Engineer: The surface this nanobody covers is mostly beta strand, with a bit of helix and some loop, on a DUF424 family protein from a Desulfurococcaceae archaeon.

The target: MTSGRKIYVKIYNVEGEVLVAACDVELIGATLIDSTRRVKFYVDPLFFKGELRNPEELVEVLKKASGANLVGKNTVEIALSAGFIHEEAILLVDNVPIAFFTRA

The starting binder: QVQLVESGGGLVQPGRSLRLSCAASGYPFSGWERAWYRQAPGKQRELVASIMFTGITNYADSVKGRFTISRDNGKNTVYLQMNSLKPEDTAVYYCNVPFGTYWGQGTQVTVSS

Backbone model:
Amino acid sequence: MTSGRKIYVKIYNVEGEVLVAACDVELIGATLIDSTRRVKFYVDPLFFKGELRNPEELVEVLKKASGANLVGKNTVEIALSAGFIHEEAILLVDNVPIAFFTRA
Amino acid sequence: QVQLVESGGGLVQPGRSLRLSCAASGYPFSGWERAWYRQAPGKQRELVASIMFTGITNYADSVKGRFTISRDNGKNTVYLQMNSLKPEDTAVYYCNVPFGTYWGQGTQVTVSS
């Protein structure tokens, strides 16, 4: 909500794979409801509430990632602009952009 | 070390139900995509169902309306509820996780009169 928006970024290391859970700060602990898909998605702080990063820092983390779960307008726009995801891979849940990617 | 263990298969008559389980260990996979695949004799392994970190599910056309994928993140386990089973559902069922090529040993499902 503040100027210079920050992103929560949590890094997971699974047998040499670097995996990232990132979300917009204001979404932590929110439940996103998509009645069309009959989905209740809890933005779980245990999974998403990592360290705060600015957009440039998020890009640097994603460069090292084997995969990422991305939640929120700012998080998804940063990843899209930096080329980590394609527009057609973006889903809206409760009008919130959500995406993920994996790399071979 | 990541390990996946499928269970719940068996021999059943057409029209009956089975519930498969896939317990993962070595890493808590809550928040990551999980999936079920199956491989019938002489056929390629095919996706049956998946569940995204959001809870959004996807199903093969041949199982829509009959099969339901779900997860219990507290148990690091994913399930496949298989209702109205048909002989063409006969296969070895495998679960996986999104990292690398981790597969369980599979569980046999046989649907026969």

Analyst: All structures and binding effects here are predictions, not experimental findings. Numbering is sequential along each chain, with no antibody scheme.

Engineer: Binder Thr101, in CDR3, has no steady target contact. How does T101R affect the thermodynamic favourability of binding?

Analyst: It is predicted to go up, making this candidate the incumbent, the design that edits build on. Arg101 forms a salt bridge with target Glu17 and a hydrogen bond to the backbone of target Arg103. Its length and positive charge probably engage an acid that threonine cannot reach.

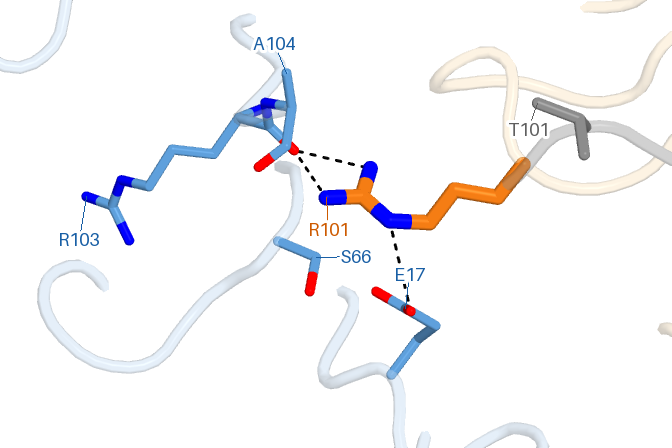
T101R, with the old side chain gray, the new one orange, and target Glu17 and Arg103 blue. Throughout, dashed lines are the polar contacts of just the one model drawn; the discussion ignores those that don't recur across predictions.

Engineer: In CDR2, Ile56 rests against target Arg37. How does I56N look for binding?

Analyst: Poor; predicted binding deteriorates, so the incumbent stays. Asn56 only grazes target Val39, and the pose shifts. A small polar side chain seems to offer too little packing surface here.

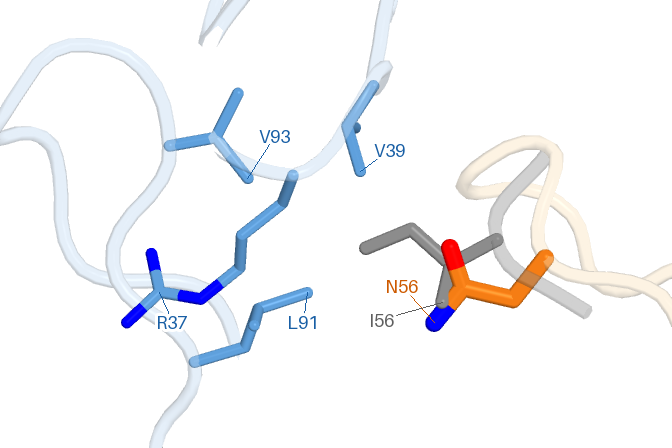
I56N beside target Arg37, Val39, Leu91 and Val93.

Engineer: In CDR1, Gly31 has a backbone hydrogen bond to target Asn69. Can the G31A candidate out-bind the incumbent?

Analyst: No, it roughly ties in the predictions and is not kept. Ala31 touches target Phe47, while binder Phe99 loses target Gly67; gain and loss may cancel.

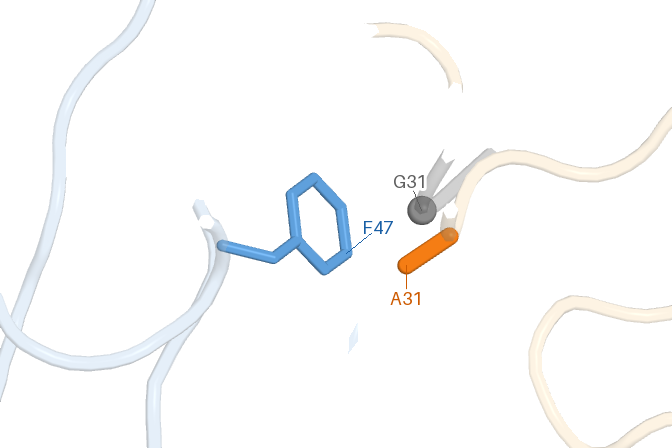
G31A beside target Phe47.

Engineer: Binder Thr54 touches target Phe41 and Ile98, and binder Ile56 still meets target Arg37. What does T54I+I56W do to binding?

Analyst: It strengthens modelled binding, and both edits carry forward. Ile54 keeps threonine's partners, plausibly suiting their nonpolar character better. Trp56 lies against target Asp34, Arg37 and Leu91, and hydrogen-bonds to that aspartate. Neither edit can be credited alone.

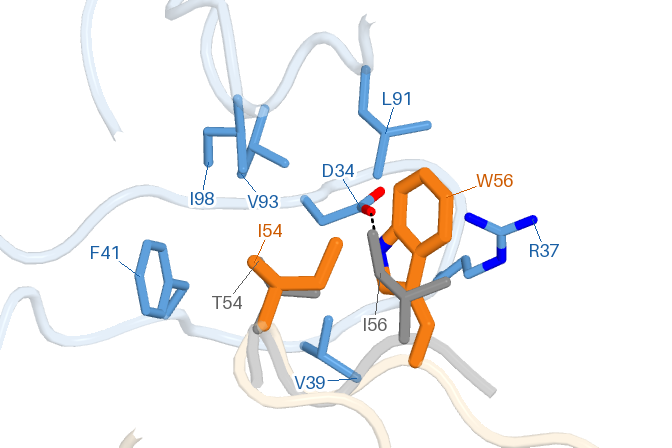
T54I+I56W among target Asp34, Arg37, Phe41, Leu91 and Ile98.

Engineer: Binder Gly31 bonds to target Asn69, and binder Trp32 contacts target Tyr12, Val14, Leu19 and Phe47. How does G31R+W32F affect the favourability of binding?

Analyst: It is computed to go down, so both are dropped. Arg31 forms a salt bridge with target Asp44, while Phe32 touches target Leu19, Phe47 and Asn69 but misses Tyr12 and Val14. The charge pair may not repay the lost packing.

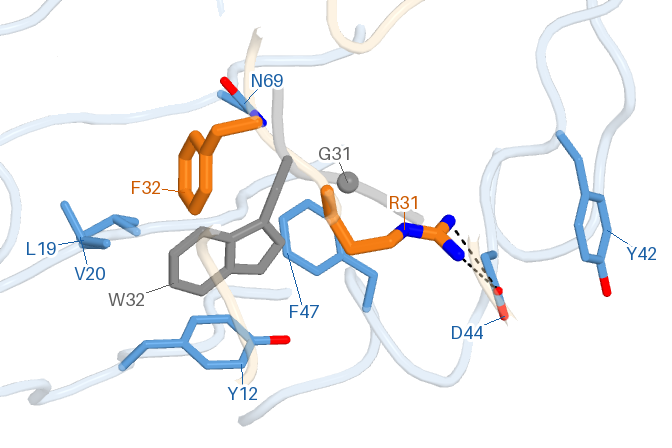
G31R+W32F near target Tyr12, Leu19, Asp44, Phe47 and Asn69.

Engineer: Binder Phe53 sits among target Phe41, Phe48, Asn69, Val71, Ile98 and Phe100. How does F53W look?

Analyst: Unremarkable, with predicted binding about unchanged, so Phe53 stays. Tryptophan meets the same residues, suggesting that phenylalanine already covers this hydrophobic patch adequately.

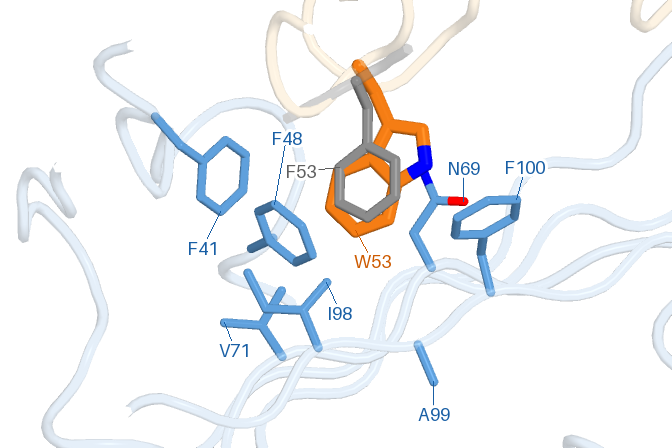
F53W among target Phe41, Phe48, Val71, Ile98 and Phe100.

Engineer: Back to binder Gly31 and its backbone bond to target Asn69. Can G31F out-bind the incumbent?

Analyst: Yes, it is predicted to, and it takes over. Phe31 contacts target Tyr12, Leu19, Val20, Ala21, Phe47, Ala68 and Asn69. The pose shifts, with binder Trp32 giving up target Tyr12 and Phe47. The ring likely fills a largely nonpolar site for which alanine is too small and arginine too polar.

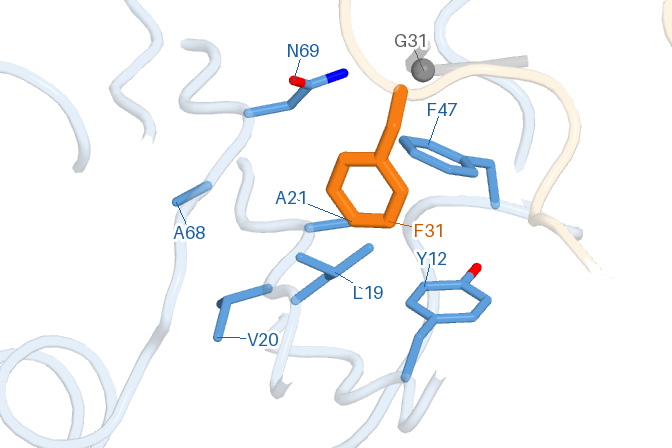
G31F, with the old binder laid onto the new pose, near target Tyr12, Leu19, Ala21 and Phe47.

Engineer: Binder Ser30 touches target Phe47, and binder Trp32 now meets target Leu19, Gly67, Ala68, Phe100 and Thr102. Both hydrogen-bond to target Asn69. What does S30M+W32F do?

Analyst: It strengthens predicted binding, giving a new incumbent. Met30 adds target Phe41. Phe32 keeps tryptophan's packing partners but lacks its hydrogen bond to the backbone of target Ala68. Both have backbone bonds to target Asn69. Extra nonpolar burial may explain the pair's gain.

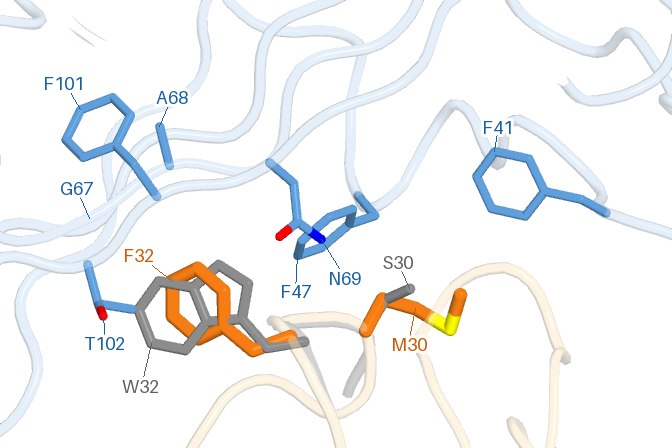
S30M+W32F beside target Phe41, Phe47, Gly67, Ala68 and Asn69.

Engineer: Binder Phe32 occupies that site by target Gly67 and Ala68, and binder Ile54 touches target Phe41 and Ile98. How does F32Y+I54Q affect the favourability of binding?

Analyst: It drops sharply in the predictions, and the incumbent stands. No reliable pose emerges, so contacts cannot explain it. Both edits add polar groups, which may be costly to bury.

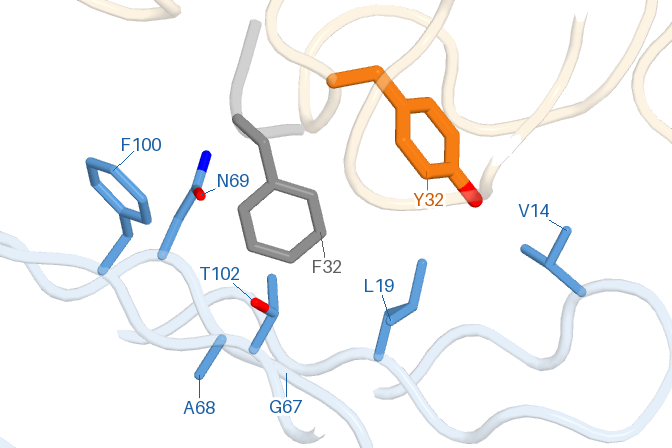
F32Y, laid onto the earlier design's pose, near target Leu19, Gly67, Ala68 and Phe100.

Engineer: Binder Tyr27 touches target Val14 and Leu19. Binder Trp56 bonds to target Asp34 and meets Arg37, Leu91 and Val93 there. How does Y27F+W56F look?

Analyst: Very poor; modelled binding deteriorates greatly, and neither is kept. Phe27 moves to target Tyr12. Phe56 adds target Val39 but cannot hydrogen-bond to Asp34. Each edit removes a hydrogen-bond donor, and either could contribute.

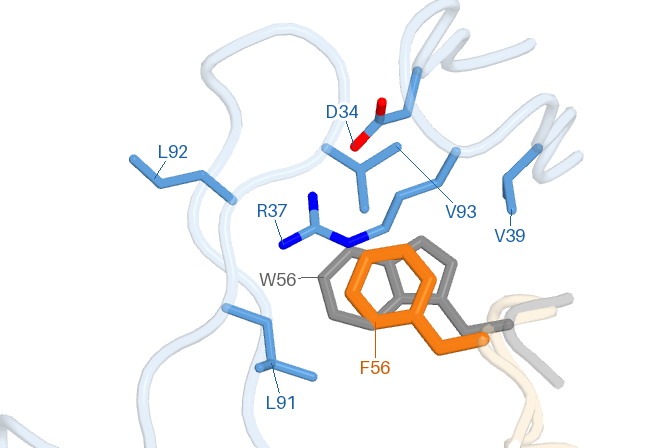
W56F beside target Asp34, Arg37, Val39, Leu91 and Val93.

Engineer: Binder Phe32 lies against target Leu19, Gly67, Ala68, Phe100 and Thr102, while binder Arg101 pairs with target Glu17. Can F32W+R101V out-bind the incumbent?

Analyst: No, it is predicted to fall short and is set aside. Trp32 keeps those partners and regains its bond to target Ala68, but Val101 makes no lasting contact. The missing salt bridge is a plausible cause, though not an isolated one.

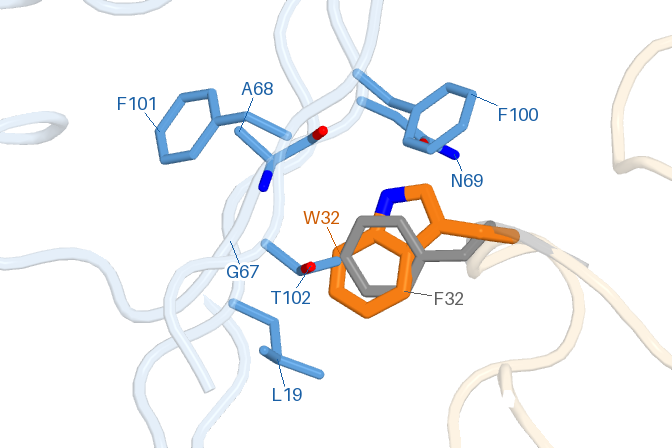
F32W among target Leu19, Gly67, Ala68, Asn69 and Phe100.

Engineer: Binder Pro28 rests on target Tyr12 and Val14, and binder Gly55 just brushes target Val39. What does P28Y+G55F do?

Analyst: It greatly weakens expected binding, so the incumbent remains. There is no trustworthy pose to interpret. Proline and glycine often set loop shape, which bulky replacements might disturb.

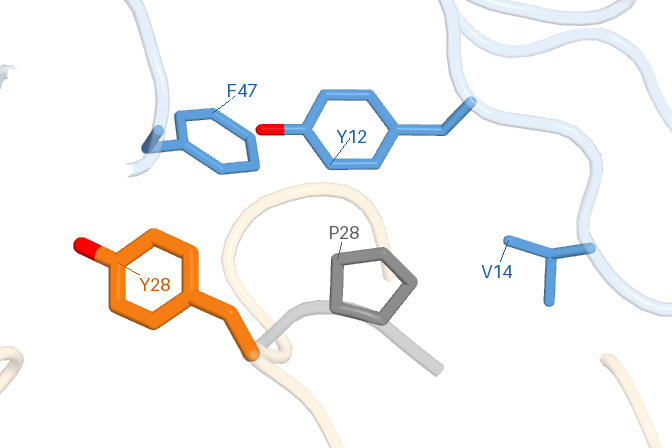
P28Y near target Tyr12, Val14 and Phe47.

Engineer: How does G55R alone, at that glycine skimming target Val39, affect the favourability of binding?

Analyst: It is computed to fall steeply, so glycine stays. Arg55 hardly reaches target Val39 and Lys40, while binder Phe32 loses target Ala68, Asn69 and Phe100. The loop may need glycine's backbone freedom, which would also fit the previous candidate.

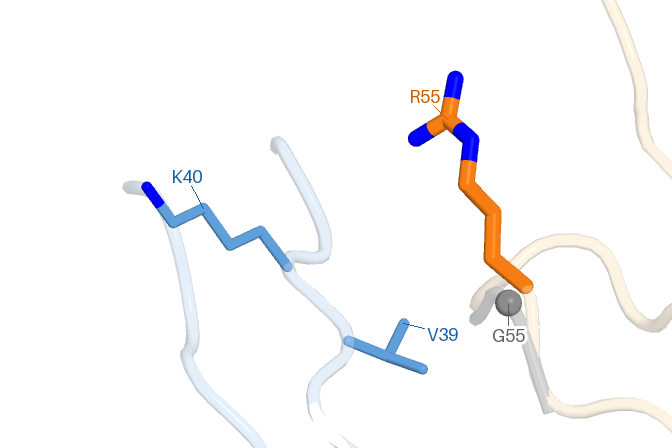
G55R beside target Val39 and Lys40.

Engineer: Binder Phe31 fills the site around target Tyr12, Leu19 and Phe47, and binder Met52 touches target Leu91 and Phe100. How does F31K+M52V look?

Analyst: Very poor; predicted binding deteriorates markedly, and both are discarded. On the target, Lys31 retains only Phe47 and Val52 only Phe100. A charge at one nonpolar site and a shorter side chain at another probably sacrifice burial.

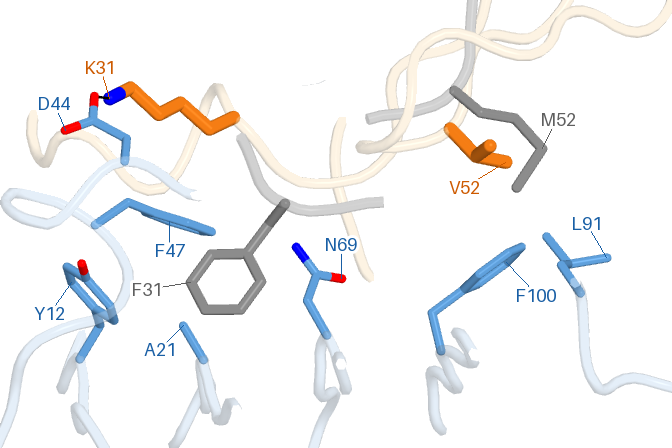
F31K+M52V near target Tyr12, Phe47, Leu91 and Phe100.

Engineer: Binder Tyr27 leans on target Val14 and Leu19. Can Y27F alone out-bind the incumbent?

Analyst: No, it falls short in the predictions, so tyrosine stays. Phe27 touches the same residues. The hydroxyl appears useful, but the contacts do not show why.

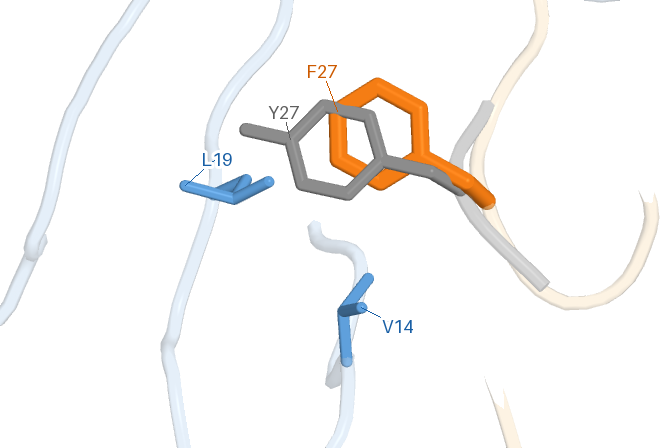
Y27F beside target Val14 and Leu19.

Engineer: With binder Tyr27 on those same partners, and binder Phe31 in its site by target Tyr12 and Phe47, what does Y27H+F31H do?

Analyst: It weakens modelled binding severely, and the incumbent holds. His27 keeps only target Val14. His31 meets target Asp44 and Phe47, with a backbone bond to Asn69, and binder Met30 loses its contacts. Smaller, more polar rings seem poor substitutes on this surface.

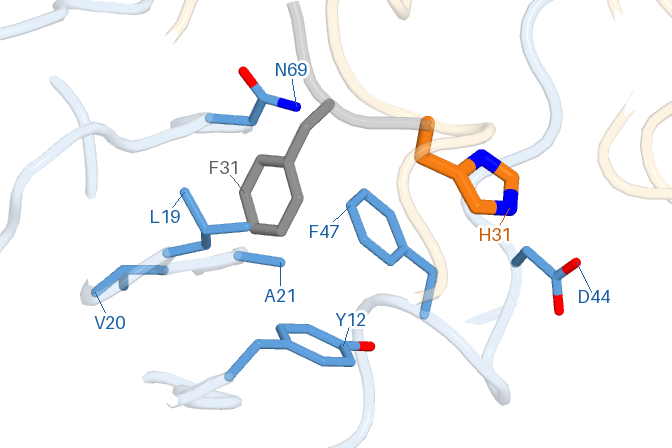
F31H near target Tyr12, Leu19, Asp44, Phe47 and Asn69.

Engineer: Which design comes out best overall?

Analyst: The one carrying S30M+G31F+W32F+T54I+I56W+T101R. It is predicted to bind far better than the start, with a confidently modelled interface.

Its sequence: QVQLVESGGGLVQPGRSLRLSCAASGYPFMFFERAWYRQAPGKQRELVASIMFIGWTNYADSVKGRFTISRDNGKNTVYLQMNSLKPEDTAVYYCNVPFGRYWGQGTQVTVSS

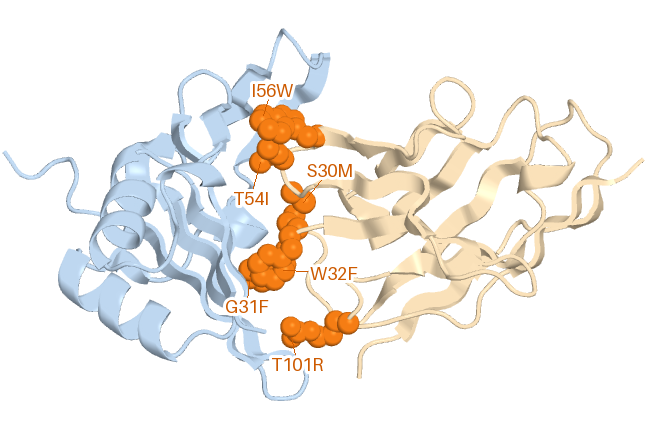
The final complex, target pale blue and binder pale orange, with side chains that differ from the start as orange spheres.

Engineer: What does this target want from a binder?

Analyst: The predictions favour a hydrophobic centre. In CDR1, that means Phe31 against target Tyr12, Leu19 and Phe47, flanked by Met30 and Phe32, with tyrosine at 27. In CDR2, Met52, Phe53 and Ile54 cover target Phe41, Leu91, Ile98 and Phe100. Two target acids take specific partners: Asp34 a hydrogen bond from binder Trp56, and Glu17 a salt bridge from binder Arg101.

On the binder, the predictions disfavour asparagine at 56, bulk in place of Gly55 and removal of Tyr27's hydroxyl, and see no gain from enlarging Phe53. Less certainly, because those edits come in pairs, they argue against more polar side chains at 31, 32 and 54, shortening Met52, and replacing Pro28.